The binder, a nanobody, covers a mostly helical surface of the flagellar export protein FliJ from Teredinibacter, where aromatic and aliphatic side chains lie among charged and polar ones.

Target: MAAKRSKRMDIVIELARRKQDSAALELRDQQKILQASQQRWHELKEYYQHYESAFAGNNSKIRASQLGQSRTFLQQMSQAIEGQGLVVQQAEKQLLQAQAEWQKCYLKQQSLIDLQQRYVEEEGAMLERKEQAQIEEWVAQRNGHIGPN

Starting nanobody: QVQLVESGGGSVQAGGSLRLSCAASGQTSRLFAMGWFRQAPGKEREGVAALVIRFGLTYYADSVKGRFTVSLDNAKNTVYLQMNSLKPEDTALYYCAATEKRIFKGLEPENYDYWGQGTQVTVSA

The two are predicted to dock like this:
Amino acid sequence: MAAKRSKRMDIVIELARRKQDSAALELRDQQKILQASQQRWHELKEYYQHYESAFAGNNSKIRASQLGQSRTFLQQMSQAIEGQGLVVQQAEKQLLQAQAEWQKCYLKQQSLIDLQQRYVEEEGAMLERKEQAQIEEWVAQRNGHIGPN
Amino acid sequence: QVQLVESGGGSVQAGGSLRLSCAASGQTSRLFAMGWFRQAPGKEREGVAALVIRFGLTYYADSVKGRFTVSLDNAKNTVYLQMNSLKPEDTALYYCAATEKRIFKGLEPENYDYWGQGTQVTVSA
């Protein structure tokens, strides 16, 4: 016996649910990656500020070679800050892509669930009509036996 | 607790090259910086090169700039010191060091908490 249409949809809905779960995990992973990259960017900027403050507060015996070394290190940090900013931008892009994929999977799953529910309602209405018709036929047969002569 | 194991020392002729390795093990996730120090007979320990692990920022002694390069392999928790154009003056016992402290003077030995046992580098004329 072939399964009802609504029952056959169980497999398709389960596949959609697994795709939704996978997309949700990827979205969570991309959120964590962005958060970590933003934290690194913040920490590097904070480190820059603290280094700059420490250097500025100790000016009394700065030799030319120490001033040059300090500027070189600040230049390294500035370049690292800029580079980390680009890493954050890439992570934002990846998060948006993961968000879009998650939304697509969510809407697909919902549409399949809605369709299955309509099939269940149709199947139930069809069964009720069939049962009512059987009752009416049984009643008509009894009335025909009682008929005139 | 962090353990540091150096390797790669040896003898080489002036002008030659060596690469030192320092593998870190234990509770390494909190390390802020790793550095290379050296001590020649009759001299005080001096900073050679250092690396701020999280940001990849580097520090070099003036005497080694352009000749030595410090680098990090994050996957292996290993810091390298590539030493090129070696001079007899580079002869020393080379130490790896690491710290969890947020430091700004990477070549000062007092800033480092963990030390390796050292590896000898000898450069003959």

Numbering runs sequentially along each chain rather than following an antibody scheme. At the start, the binder's CDR2 loop lies across target R40, E43, L44, Y47, F73, Q76 and M77, while CDR3 meets target E46, Y47, H50 and Y51. All structures and outcomes here are computed, not measured. Each step edits the binder and is compared with the running best.

## Step 1: F55S

Binder F55, in CDR2, rests against target E43, L44 and Y47. With F55S, predicted binding deteriorates sharply relative to the starting design. No reliable pose emerges, but serine is probably too small and polar to cover the surface under the ring. The edit is dropped.

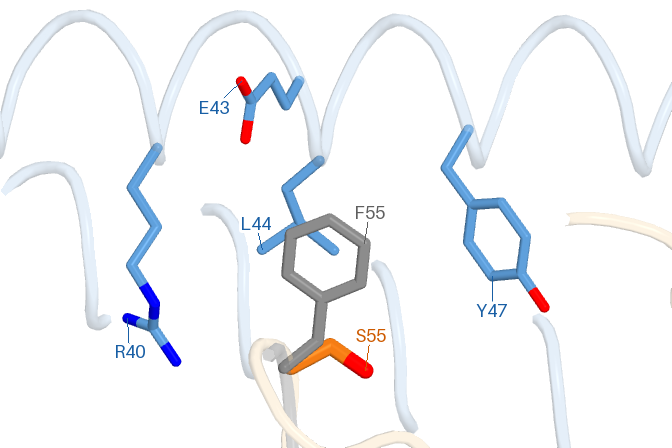
F55S laid onto the earlier pose near target R40, E43, L44 and Y47, with the old side chain gray, the new one orange and target residues blue. Throughout, dashed lines are the polar contacts of just the one model drawn; the text follows the consensus of the predictions, so the two can differ.

## Step 2: F55W/L107G

Binder F55 is replaced again, along with CDR3's L107, which has no lasting target contact. In the prediction, the pair helps binding and becomes the running best.

W55 keeps the phenylalanine's partners and also reaches target R40, while G107 makes no stable contact. The pose moves, and binder R102 loses its salt bridge to target E46. The larger ring plausibly buries more surface, though glycine could also contribute by reshaping CDR3.

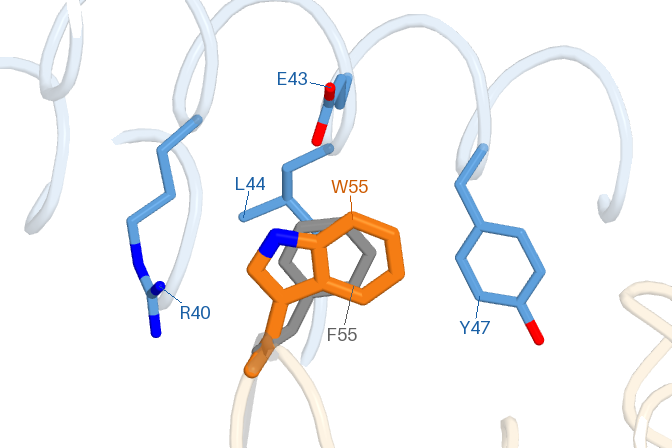
F55W beside target R40, E43, L44 and Y47.

## Step 3: I103Q/F104W/E108Q

In CDR3, I103 leans on target H50, F104 touches target F73 and makes a backbone hydrogen bond to target Y47, and E108 hydrogen-bonds to target Q66. I'd call the trio about neutral for predicted binding, so it is not kept.

W104 holds on to F73, but the other contacts fade, while binder R54 gains packing against target R40. The lost contacts may matter little, or gains may offset them.

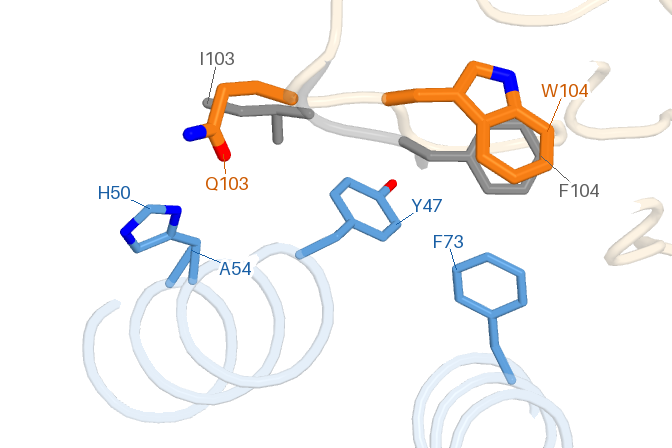
F104W and I103Q near target Y47, H50, A54 and F73.

## Step 4: R54G/L57I/Y59V

In CDR2, R54 forms a salt bridge with target E43 and a backbone hydrogen bond to target R40, despite their like charges. L57 sits against target F73, Q76 and M77, and Y59 against target Q69. These edits appear to impair modelled binding severely and are discarded.

The binder cannot be placed with confidence. Losing a charge pair while changing two packing side chains could explain this, but no single edit can be blamed.

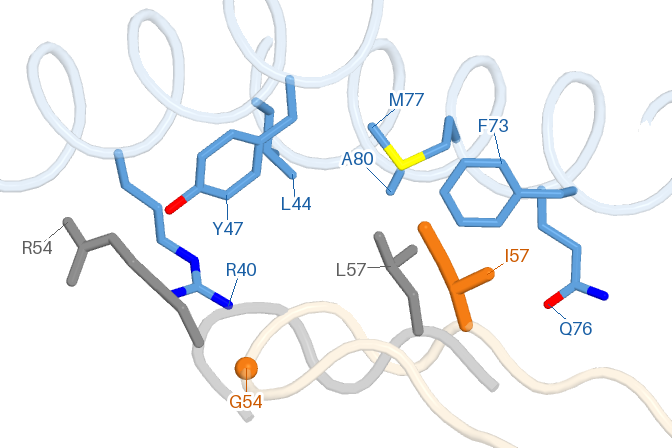
L57I and R54G with target R40, L44, Y47, F73, Q76, M77 and A80.

## Step 5: G56N/F104Y/K105D

Binder G56 grazes target Q76, F104 meets target Y47 and F73, and K105 brushes the target's own F55. Once these edits are made, the predicted interaction is strengthened, and all three carry forward.

In a shifted pose, Y104 nestles against target Y47, H50 and Y51 and hydrogen-bonds to H50. Binder W55 gains a hydrogen bond to the backbone of target R40. N56 and D105 make little or no contact. Tyrosine's ring and hydroxyl seem suited to this polar aromatic patch, although its effect is not isolated.

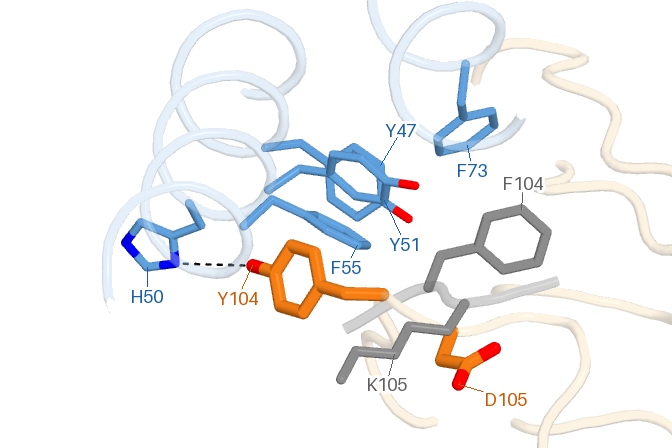
F104Y and K105D near target Y47, H50, Y51, F55 and F73.

## Step 6: L57A/Y59L/R102K

Binder L57 now touches target Y47, F73, Q76 and M77. Y59 packs and hydrogen-bonds with target Q69, and R102 lies against target Y47. As a result of these edits, predicted affinity decreases steeply, and the running best stands.

There is no dependable pose to inspect. Alanine could leave a gap where leucine bridges two target helices, but the other edits may share responsibility.

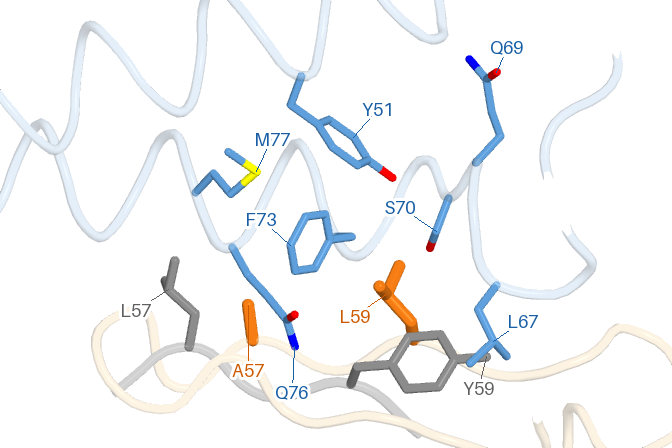
L57A and Y59L with target Y51, L67, Q69, S70, F73, Q76 and M77.

## Step 7: R54T/L57M

Binder R54 engages target R40 and E43, while L57 fills the largely hydrophobic patch around target F73. Relative to the running best, predicted binding deteriorates greatly, and neither edit is kept.

Again the pose is uncertain. Threonine cannot form the salt bridge, and methionine, though hydrophobic, may fit less snugly than branched leucine.

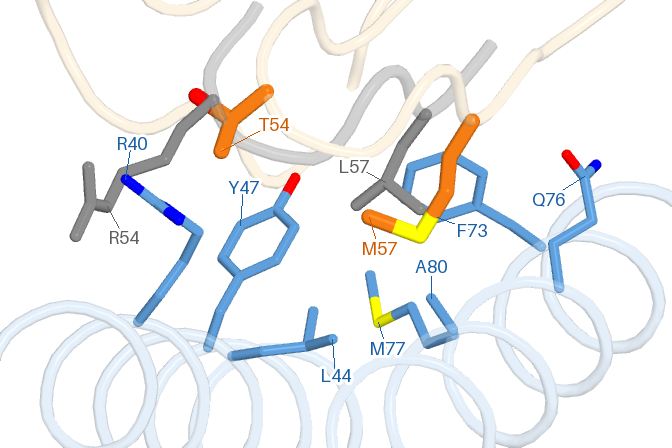
L57M and R54T with target R40, L44, Y47, F73, Q76, M77 and A80.

## Step 8: R54K/Y59F/Y104R

Binder R54 pairs with target E43, Y59 bonds to target Q69, and Y104 contacts target Y47, H50 and Y51. When evaluated, the combination badly hurts predicted binding and is set aside.

K54 preserves the salt bridge but not the backbone bond to target R40. F59 touches target Q69 and F73 without a hydrogen bond, and R104 trades the aromatic patch for target A54. Keeping the charge pair is apparently not enough to offset these losses.

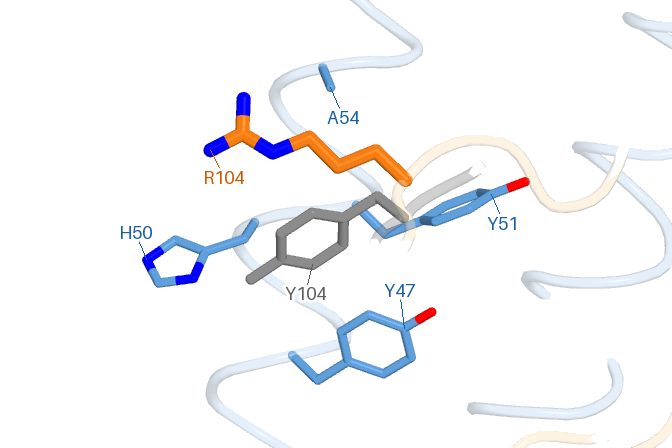
Y104R near target Y47, H50, Y51 and A54.

## Step 9: W55F/Y104P

Binder W55 covers target R40, E43, L44 and Y47 and bonds to the R40 backbone, while Y104 occupies the aromatic patch. I'd call this pair a heavy loser for predicted binding, so it is dropped.

The pose shifts. Binder F55 keeps the packing partners but lacks tryptophan's ring NH, and the hydrogen bond disappears. P104 only skims target Y51 and may also distort CDR3. Either edit could be costly.

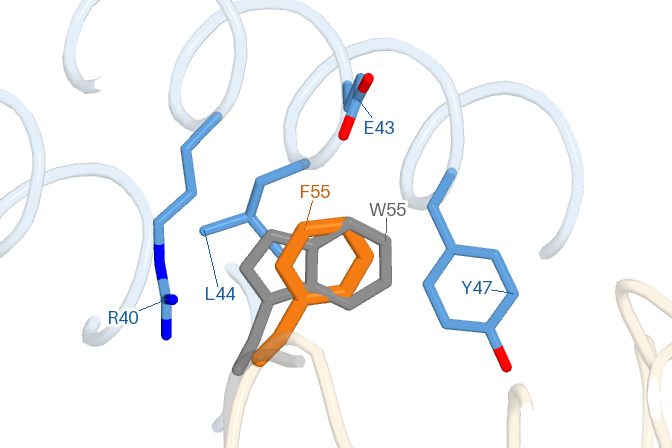
W55F beside target R40, E43, L44 and Y47.

## Step 10: R54G/Y104L

Binder R54 contacts target R40 and E43, and Y104 contacts target Y47, H50 and Y51. The edits appear to impair modelled binding greatly and are not retained.

G54 keeps only the backbone bond to R40. L104 packs and makes a backbone bond with Y51, but misses Y47 and H50. Binder W55, though unedited, loses its hydrogen bond and its contact with target Y47, which suggests that these positions support one another.

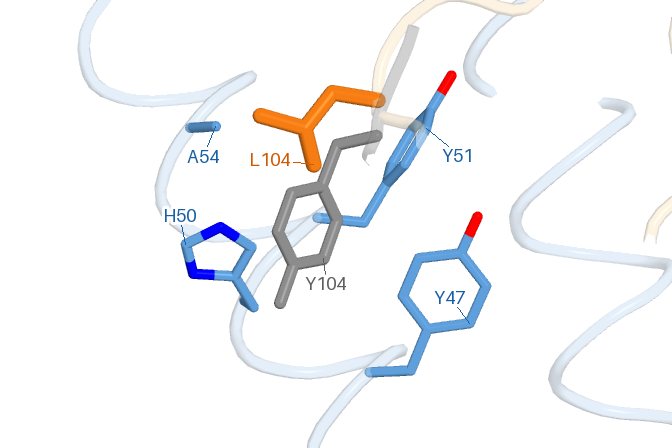
Y104L near target Y47, H50, Y51 and A54.

## Step 11: F32Y/Y104N

Binder F32, in CDR1, touches target Y47, as does Y104 within its patch. Once both are edited, the predicted interaction is seriously undermined, leaving the running best in place.

No trustworthy pose results. Asparagine can hydrogen-bond but offers no broad ring face, a plausible cost. The added hydroxyl at binder position 32 cannot be judged separately.

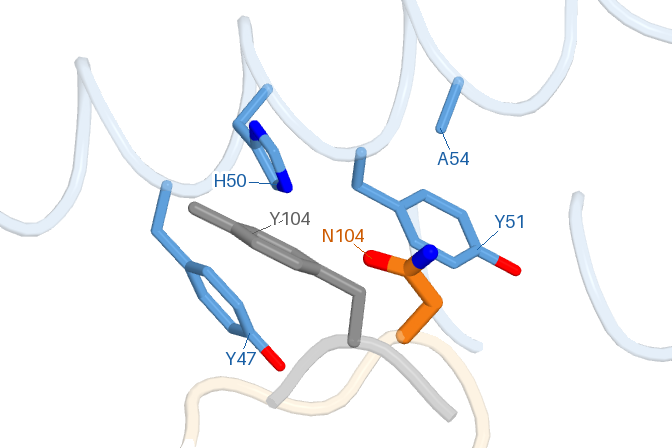
Y104N near target Y47, H50, Y51 and A54.

## Step 12: R54F/T58P/Y104E

Binder R54 pairs with target E43, T58 makes a backbone hydrogen bond to target Q76, and Y104 lies among the target's rings. As a result of these edits, expected affinity decreases drastically, and they are discarded.

Without a credible pose, only chemistry guides us: phenylalanine removes the charge, proline constrains the backbone and lacks its NH, and glutamate replaces a packing ring with a charge.

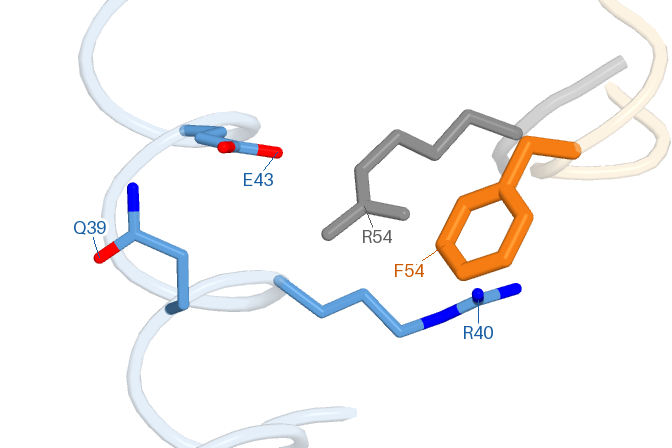
R54F laid onto the earlier pose near target Q39, R40 and E43.

## Step 13: Y59R

Binder Y59 packs against target Q69 and hydrogen-bonds to it. With Y59R, predicted binding improves, giving a new running best.

R59 hydrogen-bonds to target Y51 and the backbone of target L67, and lies against target L67 and F73. This lone edit earns the credit. Arginine's long stem and several hydrogen-bond donors probably let it tie a target helix and loop together.

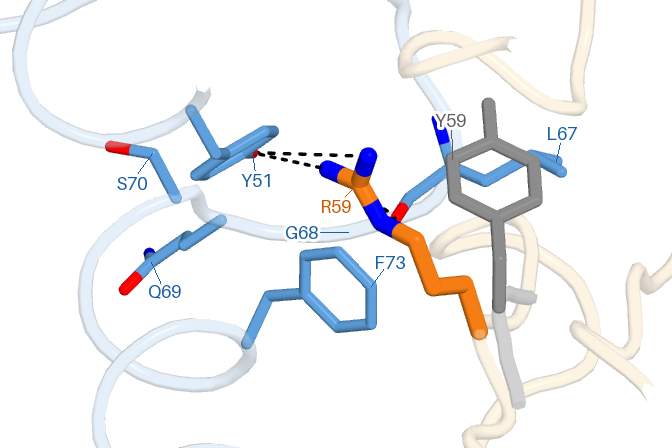
Y59R among target Y51, L67, G68, Q69, S70 and F73.

## Step 14: G106Y

Binder G106, in CDR3, only brushes target L67. On evaluation, G106Y hurts predicted binding and is not kept.

Y106 hydrogen-bonds to target Y47 and touches target F73, while binder L57 loses its contact with Y47. The new ring may crowd an occupied site, or the loop may need glycine's flexibility. New contacts alone do not guarantee a gain.

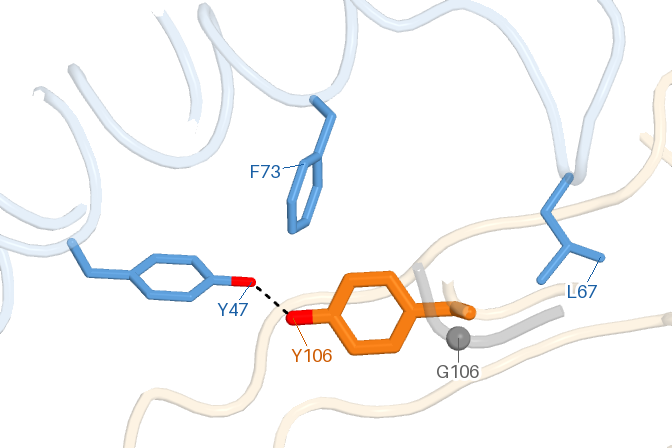
G106Y near target Y47, L67 and F73.

## Step 15: W55F/R59Y/D105E

Binder W55 spans target R40, E43, L44 and Y47. R59 links target Y51, L67 and F73, and D105 grazes target R63 and Q66. I'd call this set a major loser for predicted binding, and it is dropped.

The pose moves, binder F55 loses hold of target R40, Y59 returns to target Q69, and E105 makes only glancing contacts. Binder Y60 also loses a backbone bond with target G68. Undoing two earlier edits probably accounts for much of the fall.

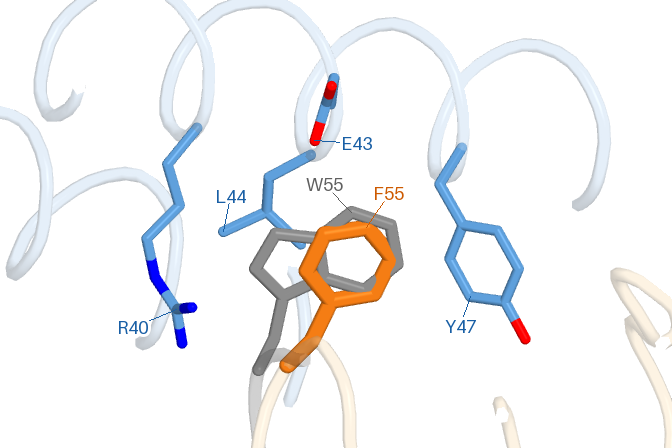
W55F beside target R40, E43, L44 and Y47.

## What the target favors

The overall best comes from step 13 and carries F55W/G56N/Y59R/F104Y/K105D/L107G. It is predicted to bind far better than the start, with moderate confidence in the interface.

Final nanobody: QVQLVESGGGSVQAGGSLRLSCAASGQTSRLFAMGWFRQAPGKEREGVAALVIRWNLTRYADSVKGRFTVSLDNAKNTVYLQMNSLKPEDTALYYCAATEKRIYDGGEPENYDYWGQGTQVTVSA

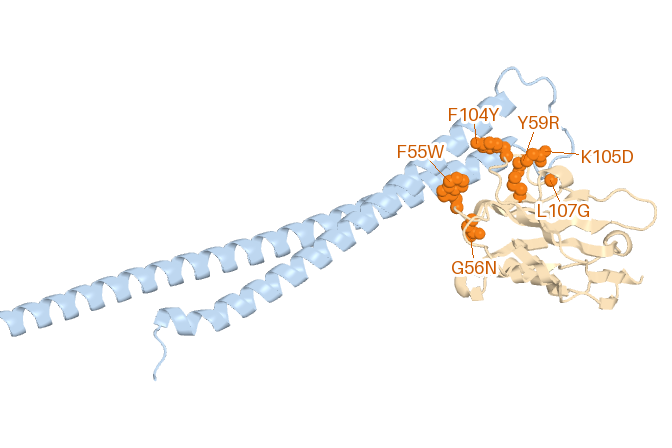
The whole final complex, with the target pale blue, the binder pale orange and side chains that differ from the start as orange spheres.

The predictions favor a binder that surrounds target Y47, here with F32, W55, L57, R102, I103 and Y104. Binder position 55 suits a large ring, apparently best with a hydrogen-bond donor for the target R40 backbone. Position 104 suits an aromatic side chain, with tyrosine able to bond to target H50. Position 59 favors arginine reaching target Y51 and the L67 backbone.

The predictions also favor keeping binder R54 opposite target E43 and L57 against target F73 and M77, although neither is tested alone. They argue against a small polar residue at binder position 55, a bulky ring at 106 and, on evidence from combined edits only, non-aromatic side chains at 104.